# Mutating a minibinder against propionate 3-nitronate monooxygenase

Our target was propionate 3-nitronate monooxygenase from Alphaproteobacteria.

Here is the target sequence: MIDFGRCHLKPRLLDVLGADKPILSAPMAGAAGPDLVAAVCNSGGYGVIPLWGRPADQVISGINELRALTDGNFSVNLNLSFPYTEQLEACIENGVHGVSLFWGMEPAAIARAKAGGLVVLASVGCAEEARIAADAGADVIVAQG

And here is the starting minibinder: SPRLVDIVVTIRPDGSVTPSSDDEDVRVTVEENYETFVVLAIVRRDKQGNESTLFVILGKPASPEDTRYKLQIYND

Predicted starting complex, target first:
Amino acid sequence: MIDFGRCHLKPRLLDVLGADKPILSAPMAGAAGPDLVAAVCNSGGYGVIPLWGRPADQVISGINELRALTDGNFSVNLNLSFPYTEQLEACIENGVHGVSLFWGMEPAAIARAKAGGLVVLASVGCAEEARIAADAGADVIVAQG
Amino acid sequence: SPRLVDIVVTIRPDGSVTPSSDDEDVRVTVEENYETFVVLAIVRRDKQGNESTLFVILGKPASPEDTRYKLQIYND
Repeated sequence: MIDFGRCHLKPRLLDVLGADKPILSAPMAGAAGPDLVAAVCNSGGYGVIPLWGRPADQVISGINELRALTDGNFSVNLNLSFPYTEQLEACIENGVHGVSLFWGMEPAAIARAKAGGLVVLASVGCAEEARIAADAGADVIVAQG
Repeated sequence: SPRLVDIVVTIRPDGSVTPSSDDEDVRVTVEENYETFVVLAIVRRDKQGNESTLFVILGKPASPEDTRYKLQIYND
């Protein structure tokens, strides 16, 4: 019996995500709305809400809508092939658990998100991108997403 | 200078997963092995014996043949 939680110190992905189950919302769907993502979070999974391509005020509105539906942790999915700086700053300022970055490799975005206290999931298409993302501080690398 | 470490992960059609690393101070373990994806932990040990962990999620495509992912990281 583990009586104080100190006997098993091995980190787990679920500890990084703050989730109870290894269920991620389908970020590849791209059209997952707040209701679907909240259902994942409320089931103990880790939500990923696609808010890429939206101006920062709509990112904030999406975050707030999701928070009205769940107390669980989630990441905002951002597309690095579009201008993302205002959206990333909005995520940082609103204290989301994390960001899921895809369609590009921007080490500065990873570093900024980490400096802002966020968990960073980075989608990569090759071994070199994995290395760059890891060096920049990504917590989770995702391939074949 | 840091060494570049090659990691190869083989996913077989039956869903079993075999990771490999070409550096004894970089250990790769299968943390969770699900039907559609696998979670790996890459643990790097530095010269002082401190460990850091990077998590990797790899998709499992439907395939009659082995699927191989190649990853690279530095180890100091």

Every structure and every change in binding that I'll describe was predicted by computation, and none was measured.

## Thr29→Lys and Leu54→Asn

With Thr29→Lys and Leu54→Asn in the first variant, the starting design, our baseline, remained the better predicted binder. The binder's Thr29 had only grazed target Lys10, while Leu54, in the binder's fifth strand, had rested against target Ile141. The variant could not be placed reliably on the target. Putting a polar amide beside isoleucine may have hurt, but I can't separate the two mutations.

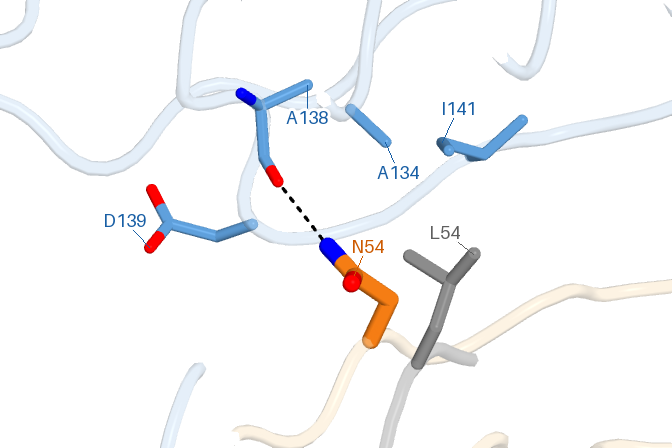
Leu54→Asn is shown near target Ala134, Ala138, Asp139 and Ile141, with the old side chain gray, the new one orange and the target's residues blue. Throughout, dashed lines are the polar contacts of just the one model drawn; some don't hold up in repeat predictions, and the text doesn't count them.

## Leu54→Tyr

Computationally, the binder carrying Leu54→Tyr bound far less favorably than the baseline, and no trustworthy complex emerged. This time a single mutation was responsible. Tyrosine has plenty of nonpolar surface, but it is larger and flatter than leucine and ends in a hydroxyl. My inference is that the spot beside target Ile141 suited a compact, nonpolar side chain.

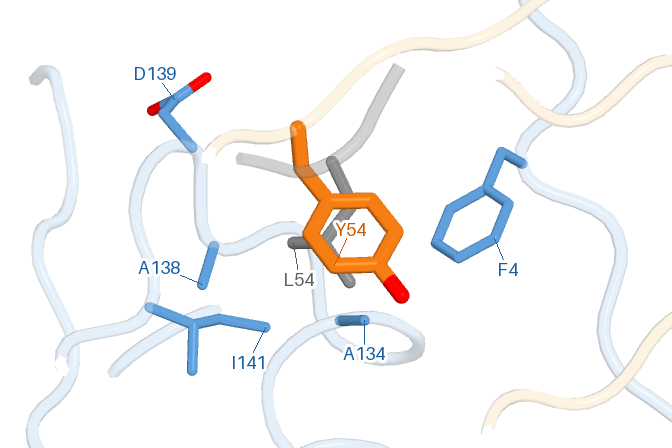
Leu54→Tyr is shown with target Phe4, Ala134, Ala138, Asp139 and Ile141.

## Tyr69→Met and Tyr74→Asp

I'd call Tyr69→Met with Tyr74→Asp a big winner for predicted binding, and this variant became the baseline. Both positions lay in the binder's sixth strand. Tyr69 had leaned on target Ala143 and Gln144, whereas the flexible methionine lay against Gln144 and Gly145. Tyr74 had touched target Arg131; aspartate kept that contact and added a salt bridge, although it came close to the like charge of target Asp135.

The binder's fifth strand also gained contacts: Ile57 with target Leu24, Leu58 with target Ala143, and a backbone hydrogen bond from Gly59 to target Gly145. The salt bridge is a tempting explanation, but neither mutation was tested alone.

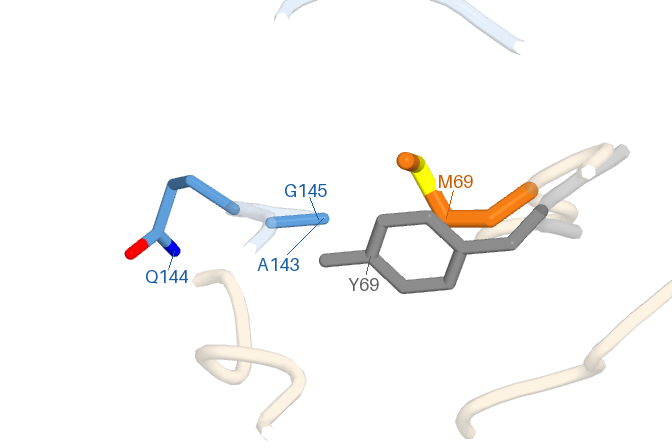
Tyr69→Met is shown beside target Ala143, Gln144 and Gly145.

## Asp22→Ser

Next to the baseline, the Asp22→Ser variant was predicted to bind better, so it was carried forward. The mutation removed a negative charge from a binder loop, where neither residue made lasting contact with the target. Elsewhere, the binder's Leu71 settled against target Ala130. The effect may have been indirect, since nothing at position 22 explained it.

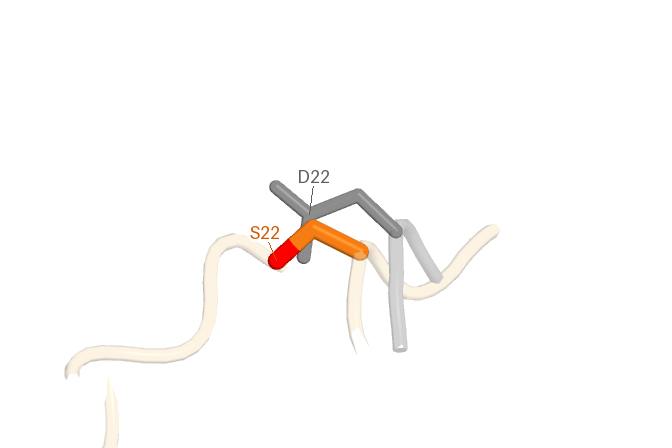
Asp22→Ser is shown with no target residue near enough to draw.

## Ile57→Phe and Gly59→Leu

Predicted affinity for the variant with Ile57→Phe and Gly59→Leu fell sharply from the baseline. Phenylalanine kept the isoleucine's backbone hydrogen bonds to target Ile141 and Ala143 and reached more nonpolar surface, including target Pro22 and Val142. Leu59 touched target Gln144 but lacked the glycine's backbone bond to Gly145, and the binder's Glu31 lost its salt bridge to target Lys10. Those losses may have outweighed the gains. Notice that touching more of the target was no guarantee of a better prediction.

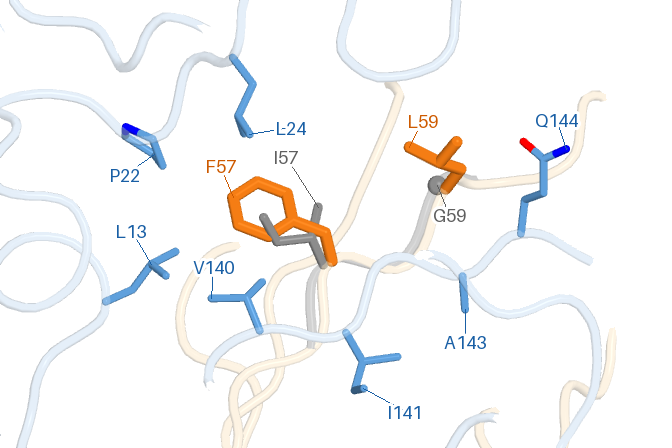
Ile57→Phe and Gly59→Leu are shown among target Leu13, Pro22, Leu24, Val140, Ile141, Ala143 and Gln144.

## Glu31→Asp and Asp74→Leu

When Glu31→Asp and Asp74→Leu went in, the baseline stayed ahead in predicted binding. The shorter Asp31 gave up the salt bridge to target Lys10, instead touching target Arg12 and hydrogen bonding to the backbone of Leu13. Leu74 lay against target Arg131 and Asp135 but had no charge to pair with the arginine. The binder's Ile57 gained target Val142, while its Leu71 lost Ala130. Either missing salt bridge could have contributed to the decline.

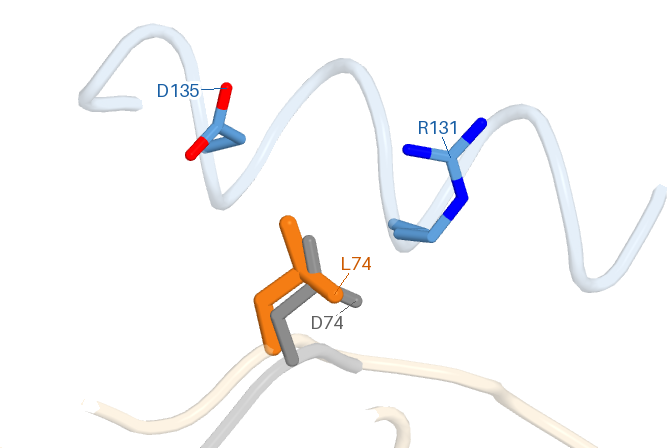
Asp74→Leu is shown beside target Arg131 and Asp135.

## Phe55→Tyr and Leu71→Ala

In the calculations, the binder carrying Phe55→Tyr and Leu71→Ala bound much more poorly than the baseline, with no dependable bound arrangement. Phe55 had nestled among target Pro11, Arg12, Leu13, Val16 and Val140, and Leu71 had covered target Ala130. Burying a hydroxyl in a largely nonpolar site is usually costly, and alanine has little of leucine's reach, so either mutation or both could have done the damage.

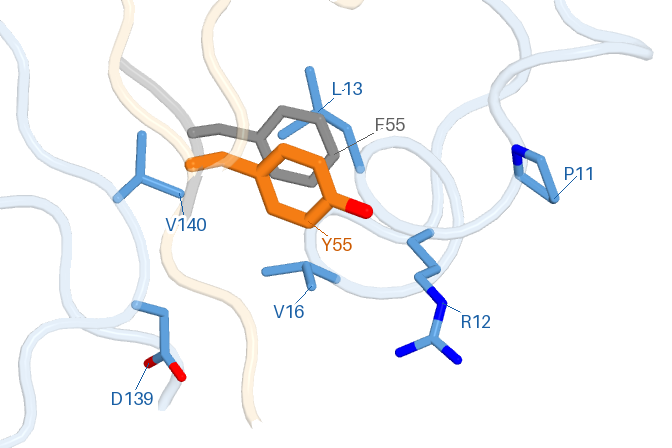
Phe55→Tyr is shown among target Pro11, Arg12, Leu13, Val16, Asp139 and Val140.

## Arg27→Glu

I'd count Arg27→Glu a loser against the baseline for predicted binding. It reversed a charge on the binder's third strand, but neither side chain engaged the target consistently. The binder's Lys60 even gained a hydrogen bond from its backbone to target Gln144. The contacts didn't account for this result.

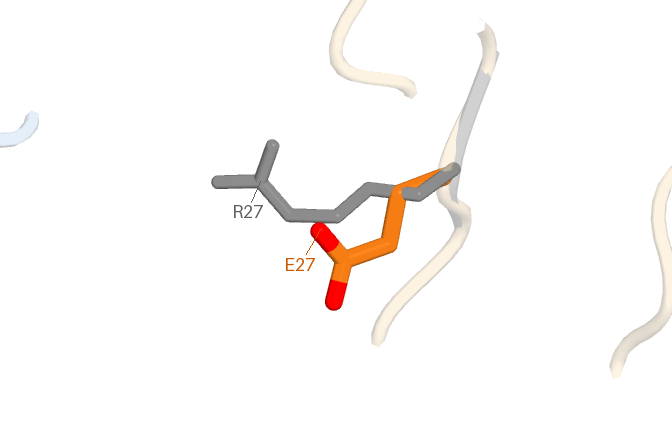
Arg27→Glu is shown with no target residue within drawing distance.

## Tyr34→Trp and Lys60→Arg

Compared with the baseline, the variant with Tyr34→Trp and Lys60→Arg was expected to bind far worse. Both were binder loop positions: Tyr34 had sat against target Pro22, and Lys60 had just brushed target Gln144. Each mutation preserved the side chain's general character while enlarging it. Because the variant's placement was uncertain, I can't tell you whether that bulk was the problem.

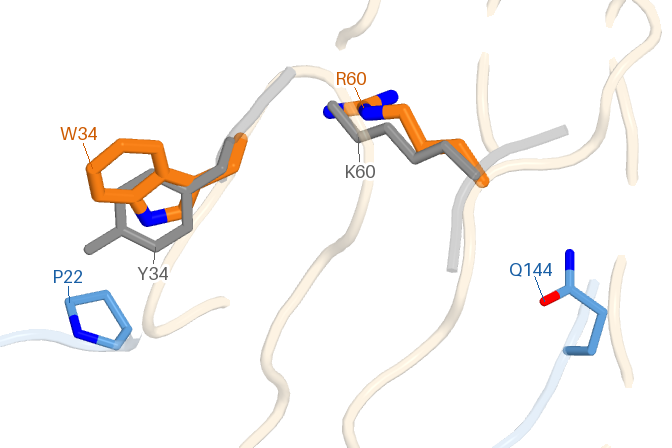
Tyr34→Trp and Lys60→Arg are shown with target Pro22 and Gln144.

## Val39→Ala and Asp76→Asn

Predicted affinity for the variant with Val39→Ala and Asp76→Asn went up, making it the new baseline. Val39, in the binder's fourth strand, had pressed against target Leu13, which alanine scarcely reached. Position 76, at the binder's end, lost a negative charge and held no stable target contact before or after. The binder's Val56 also let go of target Ile141. With the interface only losing contact, the reason for the gain stayed unclear.

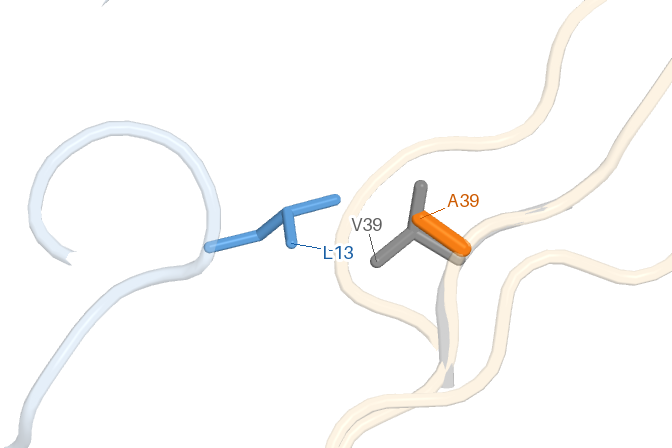
Val39→Ala is shown beside target Leu13.

## Pro61→Val

Once Pro61→Val was introduced, the baseline was by far the better predicted binder. Proline, in the loop after the binder's fifth strand, had rested on target Gly145; valine only skimmed Gln144 and Gly145. New contacts from binder Val56 to target Ile141 and binder Leu58 to target Gly145 did not compensate. Proline's ring restricts the backbone, so I suspect it helped hold this loop in shape.

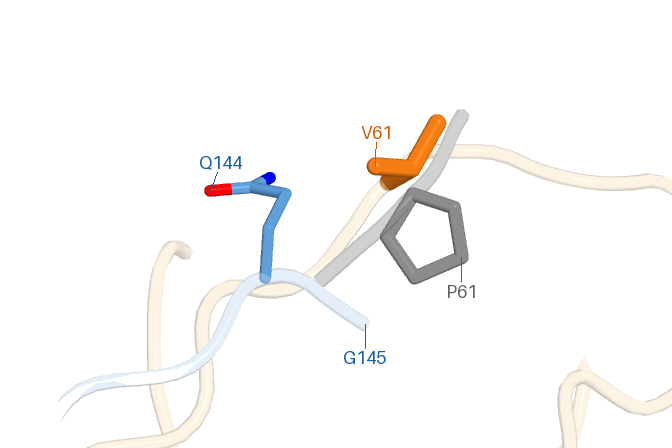
Pro61→Val is shown near target Gln144 and Gly145.

## Tyr34→Lys and Lys70→Val

Computationally, the binder carrying Tyr34→Lys and Lys70→Val compared very unfavorably with the baseline and found no convincing position on the target. Lys70 had made only glancing contact with target Ala127, while Tyr34 had lain against target Pro22. Aromatic rings often stack well on proline, and a flexible, charged lysine would be a poor substitute, though the paired mutation left the blame unsettled.

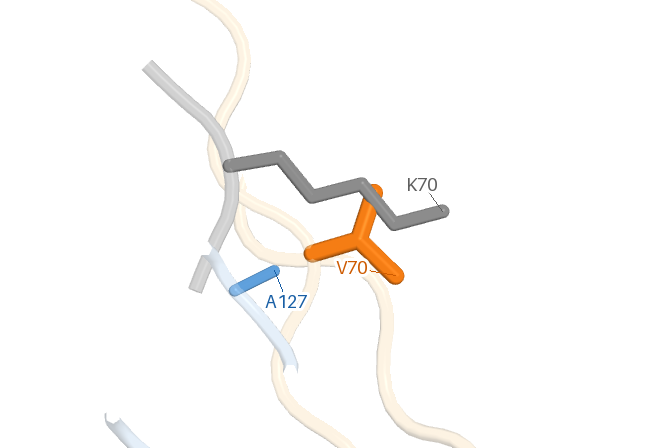
Lys70→Val is shown near target Ala127, with the variant laid onto the earlier design's pose.

## Thr29→Trp and Gly59→Gln

I'd call Thr29→Trp with Gly59→Gln a heavy loser to the baseline in predicted binding. Thr29 had no persistent target contact, but Gly59 had made backbone hydrogen bonds with target Ala143 and Gly145. Like leucine earlier, glutamine might have been too large to preserve that pairing. That remained a guess, since the variant gave no reliable complex and also carried a bulky tryptophan.

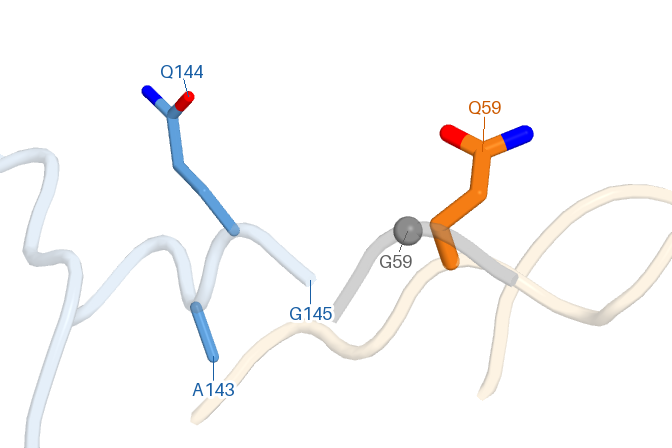
Gly59→Gln is shown alongside target Ala143, Gln144 and Gly145.

## Leu58→Ile and Gly59→Ser

Next to the baseline, the variant with Leu58→Ile and Gly59→Ser was predicted to bind about equally well, and it was not kept. Leu58 had leaned on target Ala143, whereas isoleucine made only light contact from Ala143 to Gly145. Serine preserved the glycine's backbone bonds and added a hydrogen bond to target Gln144, and binder Val56 regained target Ile141. Position 59 apparently had room for a small side chain.

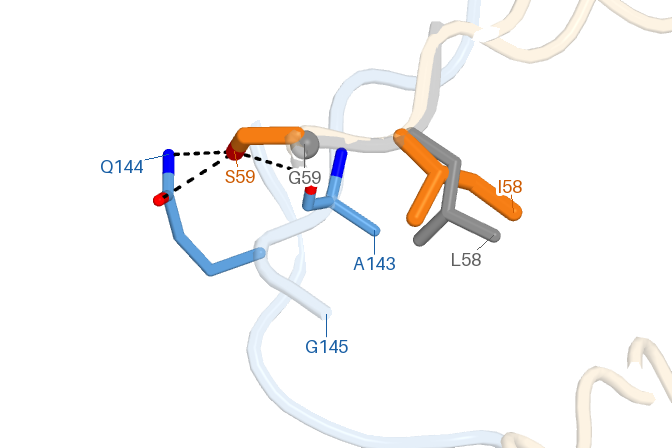
Leu58→Ile and Gly59→Ser are shown with target Ala143, Gln144 and Gly145.

## Phe55→Lys

Predicted affinity for the Phe55→Lys variant dropped far below the baseline. The ring's contacts with target Pro11, Arg12, Leu13, Val16 and Val140 disappeared, as did the backbone bond to target Asp139. Lysine kept the backbone pairing with target Ile141 and hydrogen bonded to the backbone of Pro11. The whole binder shifted, making some new contacts while its Ile57, Pro61 and Met69 lost others. I read this as the loss of a hydrophobic anchor that a charged side chain could not replace.

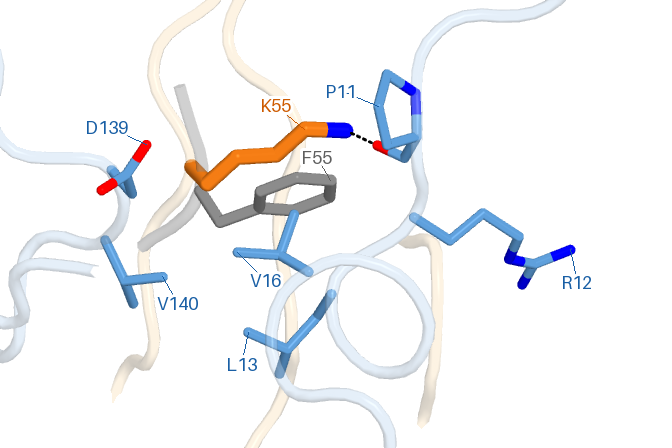
Phe55→Lys is shown among target Pro11, Arg12, Leu13, Val16, Asp139 and Val140.

## Glu51→Tyr and Asp74→Tyr

Putting in Glu51→Tyr and Asp74→Tyr left the baseline far ahead as a predicted binder, and the variant's bound structure was uncertain. Glu51 had not engaged the target steadily, but Asp74 had formed the salt bridge to target Arg131, which tyrosine cannot make. That loss plausibly mattered. Still, the starting design had docked with tyrosine there, so position 51 may have contributed too.

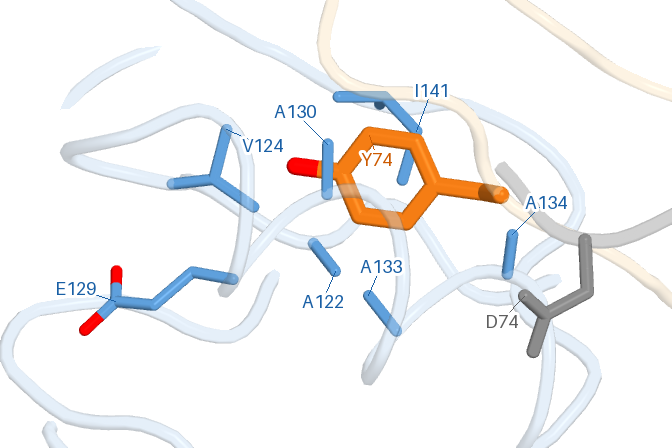
Asp74→Tyr is shown near target Val124, Glu129, Ala130, Ala133, Ala134 and Ile141, with the variant laid onto the earlier design's pose.

## Leu54→Glu and Gln72→Asn

As modelled, the binder carrying Leu54→Glu and Gln72→Asn bound far less well than the baseline and could not be positioned with confidence. Glutamate put a charge where leucine had covered target Ile141, so the result fitted the earlier variants at position 54. But Gln72 had touched target Ala127 and made backbone bonds with Ala127 and Arg131, and shortening it may also have cost something.

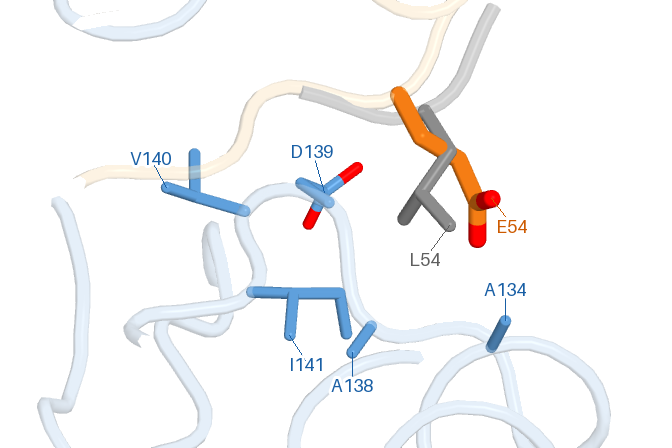
Leu54→Glu is shown with target Ala134, Ala138, Asp139, Val140 and Ile141.

## Ile73→Leu

I'd call Ile73→Leu neutral for predicted binding, and the baseline stood. Isoleucine had lightly brushed target Arg131 and Ala134; leucine did likewise and also grazed Ala130. The binder's Glu31 picked up contact with target Arg12 and a hydrogen bond to the backbone of target Leu13, without evident benefit. Exchanging similar side chains at the interface's edge presumably changed little.

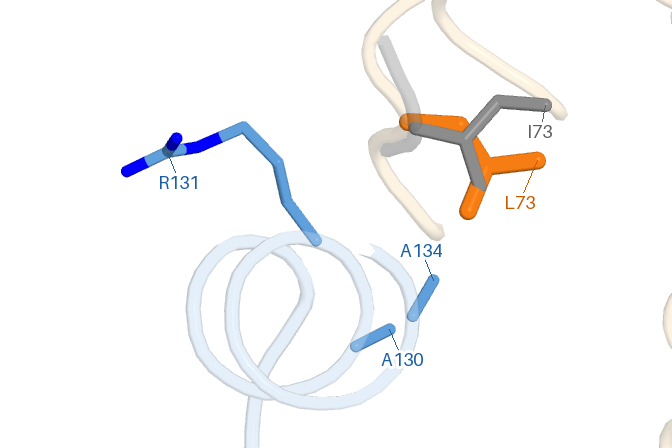
Ile73→Leu is shown near target Ala130, Arg131 and Ala134.

## The final design and what the predictions favored

The best design carried Asp22→Ser, Val39→Ala, Tyr69→Met, Tyr74→Asp and Asp76→Asn. It was predicted to bind far better than the start, with a confidently modelled interface.

Here is its sequence: SPRLVDIVVTIRPDGSVTPSSSDEDVRVTVEENYETFVALAIVRRDKQGNESTLFVILGKPASPEDTRMKLQIDNN

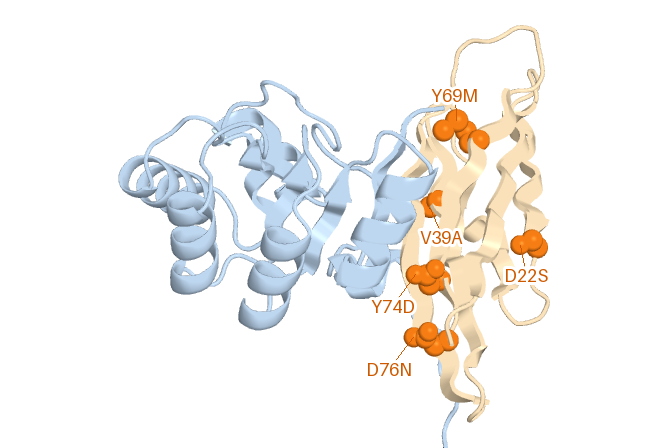
The whole final complex is shown with the target pale blue, the binder pale orange and the side chains that differ from the start as orange spheres.

So what did this target want? The predictions favored a binder strand pairing backbone to backbone with target Asp139, Ile141, Ala143 and Gly145. That strand carried nonpolar side chains: Leu54 against target Ile141, the Phe55 ring in the patch around target Leu13, Val16 and Val140, and Ile57 reaching target Leu24. It ended with a small residue at 59, glycine or perhaps serine, with Pro61 in the following loop.

Around that core, the favored binder had Tyr34 on target Pro22, Met69 against target Gln144 and Gly145, Leu71 and Gln72 along the target's helix, and an acidic Asp74 facing target Arg131. The evidence for those came from paired mutations, so treat it as less certain.

The predictions argued against polar, charged or bulky replacements for the binder's Leu54, lysine at 55 and valine at 61, and more tentatively against large residues at 59 or losing the charge at 74. They also favored serine over aspartate at binder position 22 and arginine over glutamate at 27, so avoid assuming that a position outside the interface is free to change.